# Binder substitutions against a GyrI-like protein

The target is a GyrI-like domain-containing protein from Cohnella.

Target sequence: MEARITTCSFQFVGFKHYGRFDEYDKLVARAFHDLKAKLEQICFGTDTTLALYEPQLGPEHVEGFFYVGIVCTDKPAELPDGAEYLRIDGRYAGARGQIKNMGAIYDDLVRWIQSNGQKQIWPSSLFIERYDFPIPETGLTLEEEVEVLLPIE

Starting binder sequence: QIPVLPPSKGFVLSLLIKRFVELLEELEDSEDIDDEEREEIFEEAIEIFELIVKLIAYYIRWEIYMEKNQ

Predicted complex (target, then binder):
């Protein structure tokens, strides 16, 4: 796995969701599934889908929030009901791999941040899962790629 | 550094288990595959099992870390 430092500057349009972390498997999948219809008419959207996550701080931290949306090339004049526009600017440590390797991607990236002398921002910033394709209606598969981006100072 | 729990860990785990079961069923049910195809299926099944174990291990590491650093 090849980790790198990158500076992100995303224009993002998406939807905020709240729920229990132990239900995110269902909640995030539903959010991805519903995204196409909710952003059907949006101009300037790209094929890049982002999920933005509040970090879970431990087993006693049971509820959180996340965003699901798309990267845009410009700020839209109008947003769908309930949608939010966000700027995502900062330094990140990033690693790409197939979804089947998700655990390894996160583990290797956290270890790389430490060994590479970087300081992870925790817990004040969202971290990112980036998919350079629209999420299929049938959902994500083990072979598709994700990029995990963890914020660093 | 601070471990970050993958938000969709359960979803990924369920896909890995489904794939593992499918591969085992192919090994049991197929009379028509040659030895080379059988070896490829078996090698993939081992790879998938290792990924399941690694994901579980990362979750356990995360729990231990968070309990120590509350």
């Amino acid at each position: 796995m090849e980790a790198r430092i990158t500076t992100c500057s995303f224009q993002f349009v998406g939807f905020k969701h709240y729920g229990r972390f132990d239900e995110y498997d269902k909640l995030v999948a539903r959010a991805f599934h519903d995204l196409k219809a909710k952003l059907e008419q949006i101009c300037f959207g790209t094929d890049t889908t982002l999920a933005l996550y509040e970090p879970q701080l431990g087993p006693e931290h049971v509820e959180g929030f996340f965003y699901v949306g798309i990267v845009c090339t410009d700020k839209p004049a109008e947003l769908p009901d309930g949608a939010e526009y966000l700027r995502i600017d900062g330094r990140y440590a990033g690693a790409r791999g197939q979804i089947k390797n998700m655990g390894a991607i996160y583990d290797d990236l956290v270890r790389w941040i430490q060994s590479n002398g970087q300081k992870q921002i925790w817990p004040s910033s969202l971290f990112i899962e980036r998919y350079d394709f629209p999420i299929p209606e049938t959902g994500l598969t083990l072979e598709e790629e994700v990029e995990v981006l963890l914020p660093i100072e | 550094q601070i471990p970050v729990l993958p938000p969709s860990k359960g979803f990924v785990l369920s896909l890995l288990i489904k794939r593992f079961v499918e591969l085992l069923e192919e090994l049991e049910d197929s009379e028509d595959i040659d030895d080379e195809e059988r070896e490829e299926i078996f090698e993939e099944a081992i790879e998938i099992f290792e990924l399941i174990v690694k994901l579980i291990a990362y979750y356990i590491r995360w729990e231990i870390y968070m309990e120590k650093n509350q």

All structures here are modeled, and every effect on binding is a prediction, not a measurement.

## Variant 1

Q: In the binder's N-terminal loop, Gln1 contacts target Val110 and Gln114, and Ile2 contacts target Gln120 and Trp122. In helix 1, Phe11 rests on target Asp25 and Leu140, and Leu15 on target Thr141 and Leu142. Suppose someone swaps in p.Gln1Thr, p.Ile2Trp, p.Phe11His and p.Leu15Tyr. Is that an upgrade for binding?

A: No, a large predicted downgrade, with no reliable bound arrangement. More polar groups beside the target's leucines may be unfavorable, but no substitution can be singled out. The starting design remains the running best.

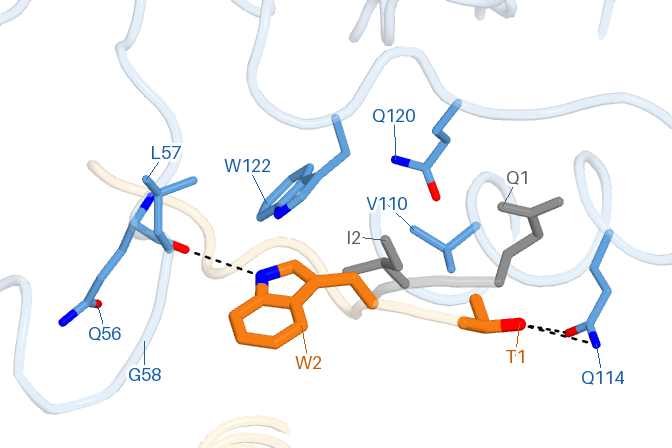
Close-up of p.Ile2Trp and p.Gln1Thr with target Val110, Gln114, Gln120 and Trp122, showing old side chains in gray, new ones in orange and target residues in blue. Dashes in these pictures mark polar contacts in a single prediction; the text goes by what most predictions agree on, which may be fewer bonds.

## Variant 2

Q: Binder Trp62, in helix 2, lies against the target loop at Gln56, Gly58 and Pro59. Is the p.Trp62Leu variant going to bind the target worse?

A: Yes, far worse in the prediction. Leu62 makes no lasting target contact. A broad, flat ring probably covers this glycine and proline surface in a way that a smaller, branched side chain cannot. Trp62 stays.

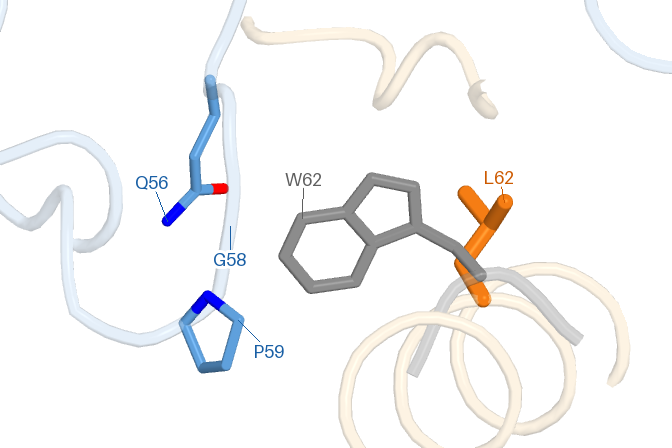
Close-up of p.Trp62Leu with target Gln56, Gly58 and Pro59.

## Variant 3

Q: Binder loop residue Pro7 nestles among target Tyr24, Tyr53 and Phe127, and Val12 in helix 1 meets target Met102. In helix 2, Glu47 has no stable contact, while Tyr58 touches target Tyr106 and Asp107. May I ask whether p.Pro7Glu, p.Val12Leu, p.Glu47Lys and p.Tyr58Leu together reduce the binder's hold?

A: Yes, the predicted hold is greatly reduced, and the binder cannot be placed with confidence. Burying a charge among aromatic rings is a plausible cost, though it is not tested alone. All four are discarded.

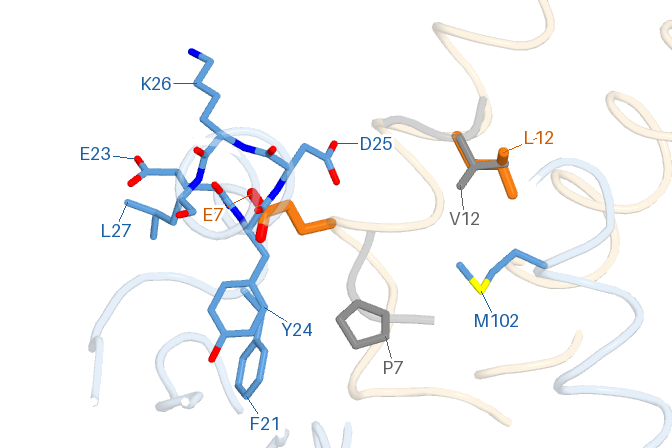
Close-up of p.Pro7Glu and p.Val12Leu, laid onto the earlier design's pose, with target Phe21, Tyr24, Asp25 and Met102.

## Variant 4

Q: Binder loop residue Val4 sits against target Tyr106, Phe127 and Leu150. Phe11 touches target Asp25 and Leu140, Arg19 in helix 1 touches target Leu142, and Tyr58 touches target Tyr106 and Asp107. Before I order p.Val4Trp, p.Phe11Lys, p.Arg19Gln and p.Tyr58Arg together, do they hurt binding?

A: Yes, predicted binding suffers badly, and no trustworthy complex emerges. Crowding at position 4 or replacing aromatic rings with charges could each contribute. The running best is unchanged.

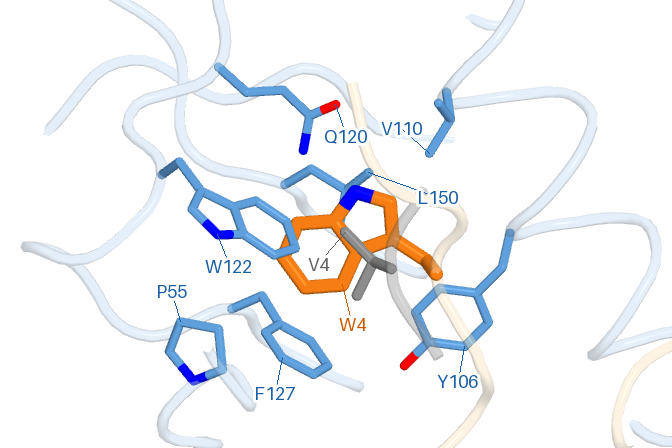
Close-up of p.Val4Trp with target Tyr106, Val110, Phe127 and Leu150.

## Variant 5

Q: Binder Leu16, in helix 1, leans on target loop residue Leu142. Will the target be bound less tightly after p.Leu16Val?

A: Yes, less tightly, as modeled. Val16 still reaches target Leu142, but neighboring binder Leu15 loses touch with it. Valine is shorter and less suited to helices, which may loosen this patch. The substitution is dropped.

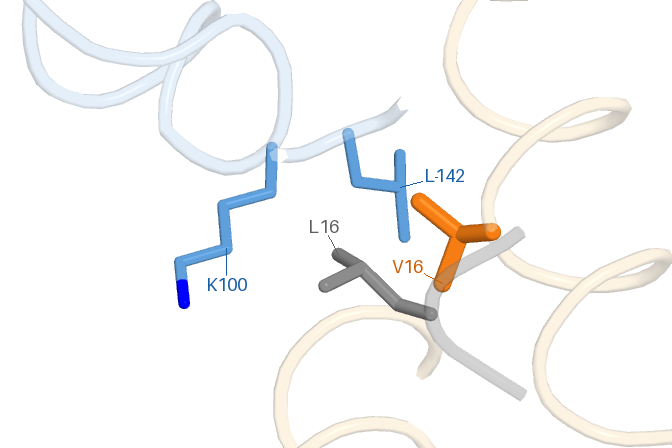
Close-up of p.Leu16Val with target Lys100 and Leu142.

## Variant 6

Q: Binder loop residue Pro6 rests on Met102 and Tyr106 in a target helix. Suppose someone swaps in p.Pro6Lys. Is that an upgrade?

A: No, a steep downgrade in predicted binding. Lys6 only grazes target Gln56, while binder Val4 loses target Tyr106 and binder Pro7 loses target Tyr53. Proline probably supplies both a nonpolar surface and the stiffness that positions its neighbors. Pro6 stays.

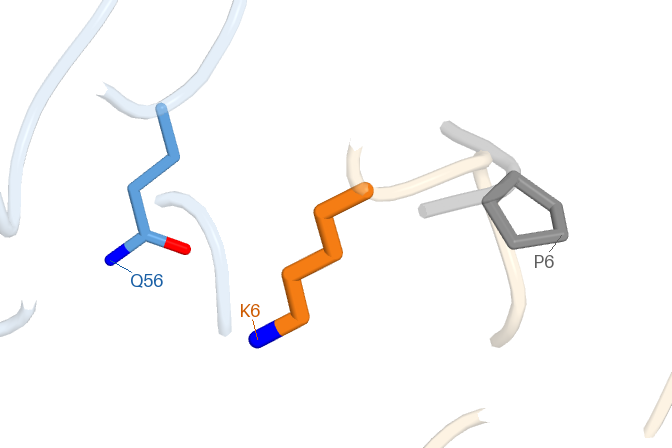
Close-up of p.Pro6Lys with target Gln56, the old binder laid onto the new pose.

## Variant 7

Q: In binder helix 1, Phe11 contacts target Asp25 and Leu140, Val12 contacts target Met102, and Leu16 contacts target Leu142. Leu55 in helix 2 brushes target Gly103. Is a variant with p.Phe11Met, p.Val12Met, p.Leu16Gln and p.Leu55Tyr going to bind worse?

A: Yes, it is expected to bind much worse, and its placement is uncertain. Reshaping so much of the nonpolar face at once may spoil the fit, but the individual effects are unknown. None is kept.

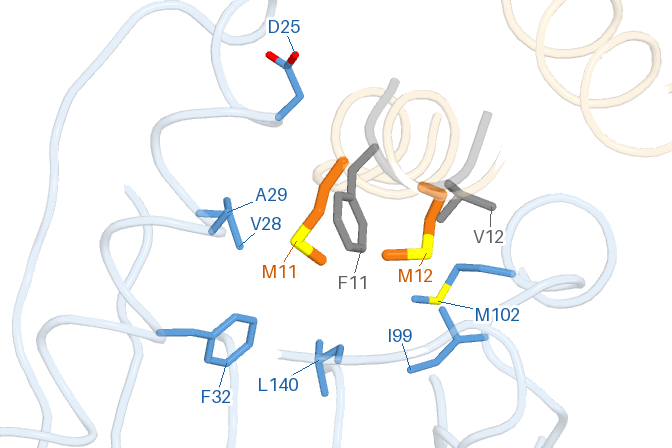
Close-up of p.Phe11Met and p.Val12Met with target Val28, Phe32, Ile99, Met102 and Leu140.

## Variant 8

Q: Binder Arg19 lies along target Leu142. If you don't mind my asking, does p.Arg19Gln on its own reduce the hold on the target?

A: No, the predicted hold is about the same. Gln19 also lies against target Leu142, suggesting that the side chain's carbon stem matters more than its charge. The running best keeps Arg19.

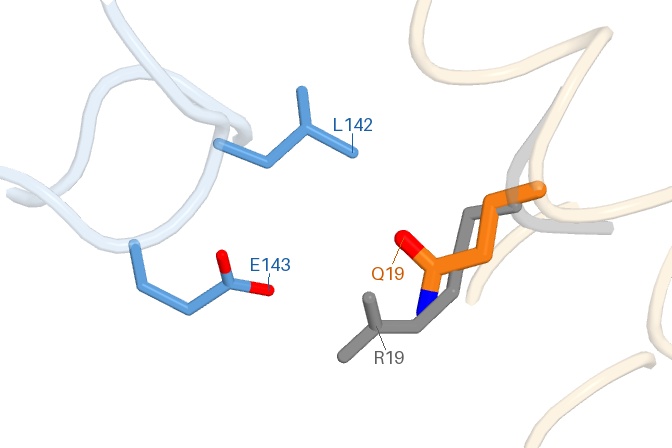
Close-up of p.Arg19Gln with target Leu142 and Glu143.

## Variant 9

Q: Binder loop residue Pro3 only skims target Val110 and Trp122. Before p.Pro3Lys goes on the order sheet, does it hurt binding?

A: Yes, computed binding suffers greatly. Lys3 forms a salt bridge with target Asp107, but binder Ile2 loses its backbone hydrogen bond to target Gln120, and binder Trp62 loses target Pro59. Proline may be valuable for shaping the loop, which a new charge pair does not replace. Pro3 stays.

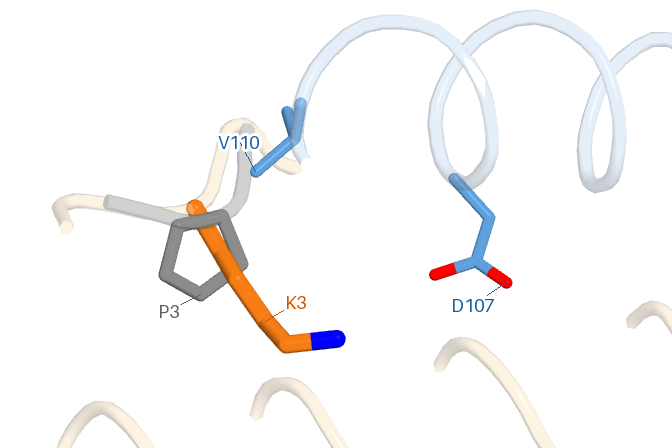
Close-up of p.Pro3Lys with target Asp107 and Val110.

## Variant 10

Q: Binder Leu16 contacts target Leu142. Will the target be bound less tightly after p.Leu16Met?

A: No, more tightly, the prediction says. Met16 keeps target Leu142 and also reaches target Lys100. Its longer, flexible side chain probably spans the two loops, whereas valine touches only one. Binder Val4, Ser8 and Phe11 gain contacts too, but they do so with valine as well, so those gains hardly explain the difference. This variant becomes the running best.

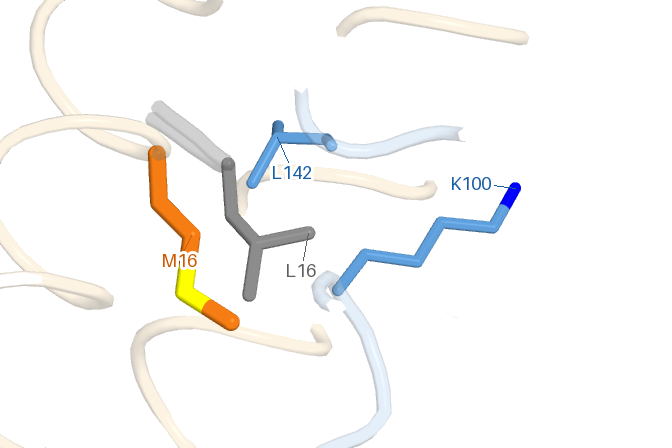
Close-up of p.Leu16Met with target Lys100 and Leu142.

## Variant 11

Q: In the running best, Pro7 meets target Tyr53, Tyr106 and Phe127, and Phe11 meets target Val28, Ala29, Phe32 and Leu140. Val12 touches target Ile99 and Met102, and Tyr58 touches target Asp107. Suppose someone swaps in p.Pro7Lys, p.Phe11Thr, p.Val12Ile and p.Tyr58Trp. Is that an upgrade?

A: No, a major predicted downgrade, without a dependable binding position. Charge at position 7 and a small polar residue at 11 both seem ill suited to their nonpolar surroundings, though neither is isolated. The set is discarded.

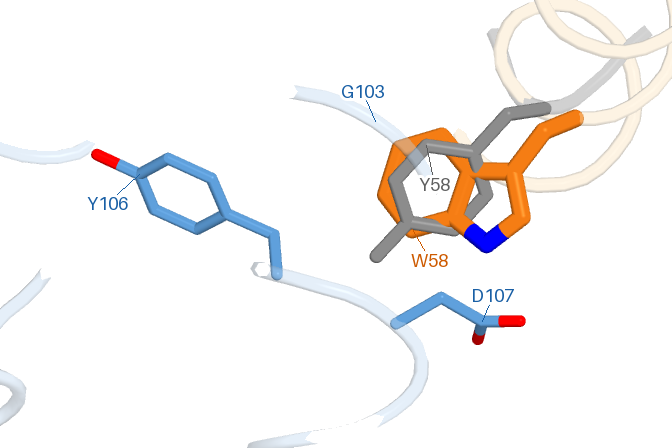
Close-up of p.Tyr58Trp, laid onto the earlier design's pose, with target Gly103, Tyr106 and Asp107.

## Variant 12

Q: Binder Leu55, in helix 2, makes glancing contact with target Gly103. Is the p.Leu55Asn variant going to bind worse?

A: Yes, it is modeled to bind worse. Asn55 has no persistent target contact. So small a contact change explains little, but asparagine is polar and a poor helix former, and may unsettle the binder itself. Leu55 stays.

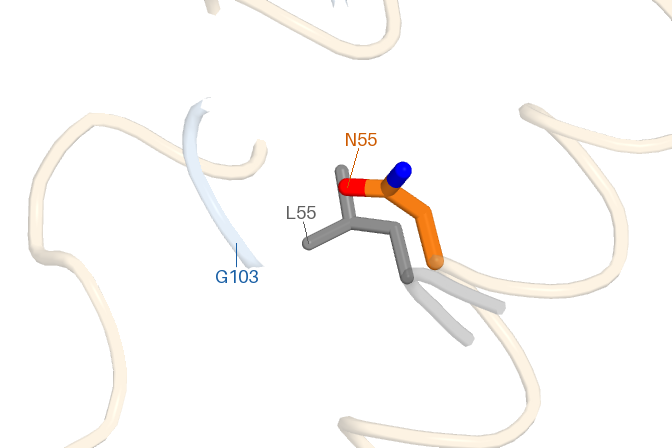
Close-up of p.Leu55Asn with target Gly103.

## Variant 13

Q: Binder Gln1 now just brushes target Arg111 and Gln114, and Gly10 in helix 1 grazes target Asp25. In helix 2, Asp35 has no stable contact, and Met66 rests on target Gly58 and Pro59. May I ask whether p.Gln1Ser, p.Gly10Asn, p.Asp35Glu and p.Met66His together reduce the hold?

A: No, the predicted hold becomes firmer. Ser1 hydrogen-bonds to target Gln114, including through its backbone. Asn10 hydrogen-bonds to the backbone of target Asp22 and lies against target Asp25. Glu35 stays clear of the target, His66 keeps methionine's partners, and binder Tyr58 gains target Ala104. The new hydrogen bonds are a plausible reason, but the credit belongs to the set. All four enter the running best, alongside Met16.

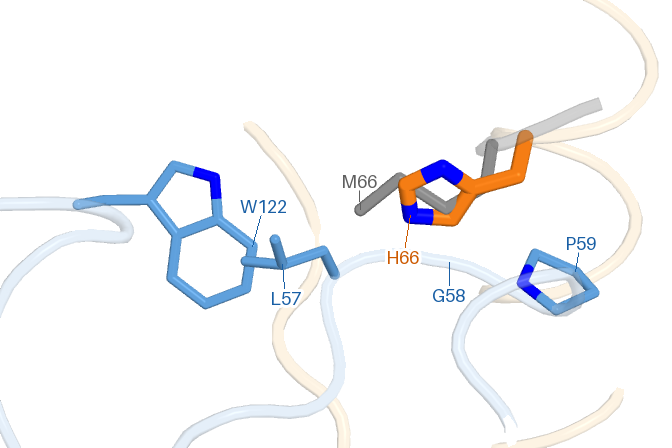
Close-up of p.Met66His with target Leu57, Gly58, Pro59 and Trp122.

## Variant 14

Q: Binder Ser1 bonds to target Gln114, and His66 touches target Gly58 and Pro59. Pro7 sits among target Tyr53, Tyr106 and Phe127, and Phe11 among target Val28, Ala29, Phe32 and Leu140. Before I order p.Ser1Ile, p.Pro7Glu, p.Phe11Leu and p.His66Lys together, do they hurt binding?

A: Yes, predicted binding suffers severely, with no convincing docked structure. Isoleucine lacks serine's hydroxyl, and glutamate again puts charge at an aromatic site, but the cause is unresolved. The running best stands.

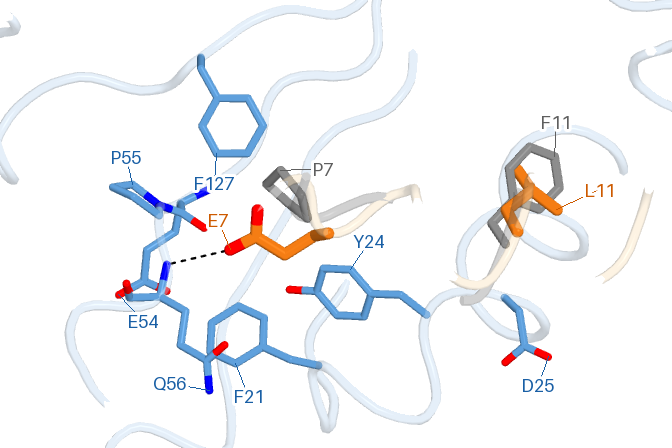
Close-up of p.Pro7Glu and p.Phe11Leu with target Phe21, Tyr24, Asp25, Gln56 and Phe127.

## Variant 15

Q: Binder Lys18, in helix 1, lightly touches target loop residue Thr138. Will the target be bound less tightly after p.Lys18Ser?

A: No, about equally tightly in the prediction. Ser18 makes no regular target contact, so this peripheral position probably contributes little. Lys18 is retained.

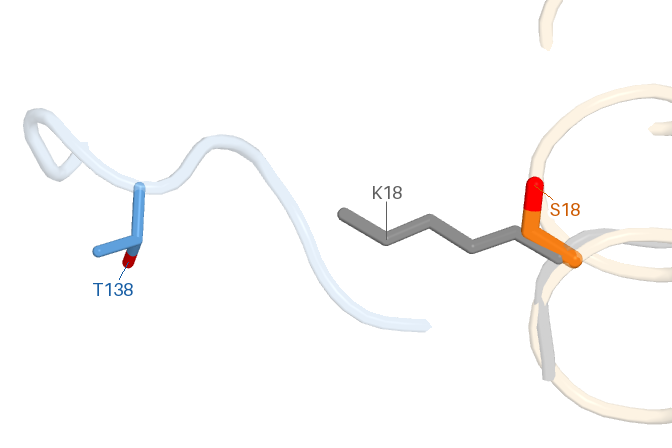
Close-up of p.Lys18Ser with target Thr138.

## Variant 16

Q: Binder Pro7 fits against target Tyr106 and the strand residues Tyr53 and Phe127. Suppose someone swaps in p.Pro7Tyr alone. Is that an upgrade?

A: No, predicted binding falls sharply. Tyr7 contacts target Tyr24, Val28, Tyr53 and Glu129, but not Tyr106 or Phe127. Binder Val4, Ser8 and Phe11 lose target Val110, Tyr53 and Val28, respectively, despite some gains along the N-terminal loop. The bulky ring likely displaces its neighbors from a site that suits compact, rigid proline. Pro7 stays.

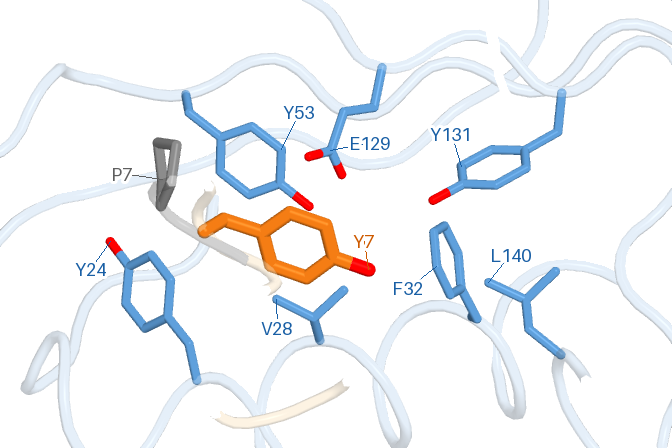
Close-up of p.Pro7Tyr with target Tyr24, Val28, Tyr53 and Glu129.

## Variant 17

Q: Binder Pro7 contacts target Tyr53, Tyr106 and Phe127, while adjacent Ser8 touches target Tyr53 and hydrogen-bonds to target Glu129. In helix 2, Leu51 meets target Lys100, and Tyr58 meets target Gly103, Ala104 and Asp107. Is a variant with p.Pro7Val, p.Ser8Lys, p.Leu51Gln and p.Tyr58Phe going to bind worse?

A: Yes, far worse as computed, and no bound position is credible. Losing proline's rigidity or serine's hydrogen bond may matter, but the effects cannot be separated. None is carried forward.

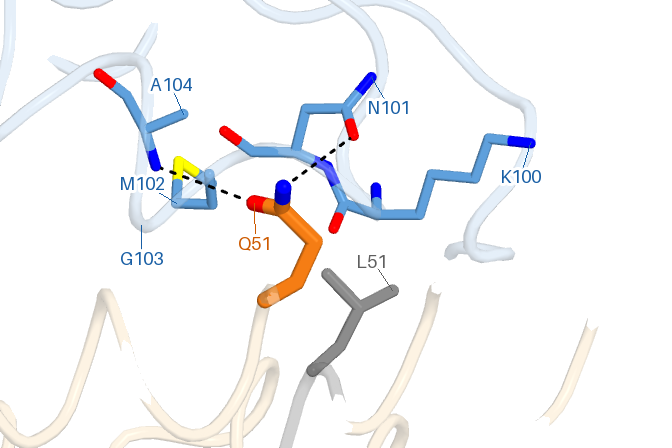
Close-up of p.Leu51Gln with target Lys100, Asn101, Met102, Gly103 and Ala104.

## The overall best and what the target favors

The overall best is variant 13, carrying p.Gln1Ser, p.Gly10Asn, p.Leu16Met, p.Asp35Glu and p.Met66His. It is predicted to bind far better than the starting design, with a confidently modeled interface.

Final binder sequence: SIPVLPPSKNFVLSLMIKRFVELLEELEDSEDIDEEEREEIFEEAIEIFELIVKLIAYYIRWEIYHEKNQ

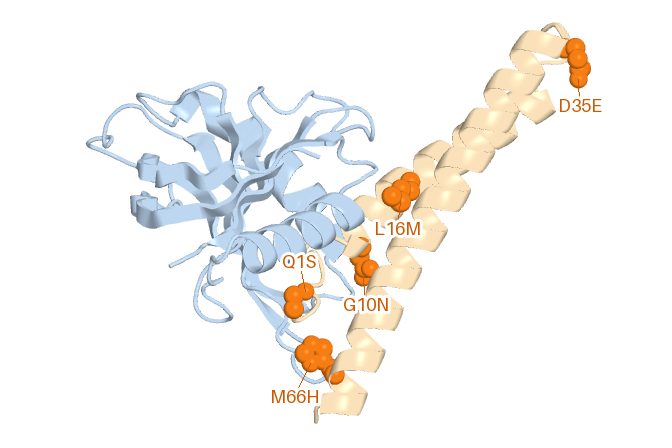
The whole final complex, with the target pale blue, the binder pale orange and side chains that differ from the start as orange spheres.

The predictions favor a stiff, compact, nonpolar binder loop against target Tyr53, Tyr106 and Phe127. Binder Val4, Pro6 and Pro7 cover these rings, and Pro3 probably supports the loop's shape. Small polar binder residues supply nearby hydrogen bonds: Ser1 to target Gln114, Ser8 to target Glu129 and Asn10 to target Asp22, although none is tested alone.

In binder helix 1, the predictions favor a nonpolar face, with Phe11 against target Val28, Phe32 and Leu140, Val12 against target Ile99 and Met102, and a long methionine at 16 spanning target Lys100 and Leu142. Positions 18 and 19 tolerate the uncharged replacements tried. In helix 2, they favor leucine at 55 and a broad tryptophan at 62 over target Gly58 and Pro59. Binder Tyr58 lies on the target helix, and binder Glu47 and Arg61 form salt bridges with target Lys100 and Asp107, with their separate contributions unknown.

The predictions argue against lysine at binder positions 3 or 6, tyrosine at 7, smaller side chains at 16 or 62, and asparagine at 55. Every combination that replaces Pro7 or Phe11 also fares much worse in the models, so both are best left in place.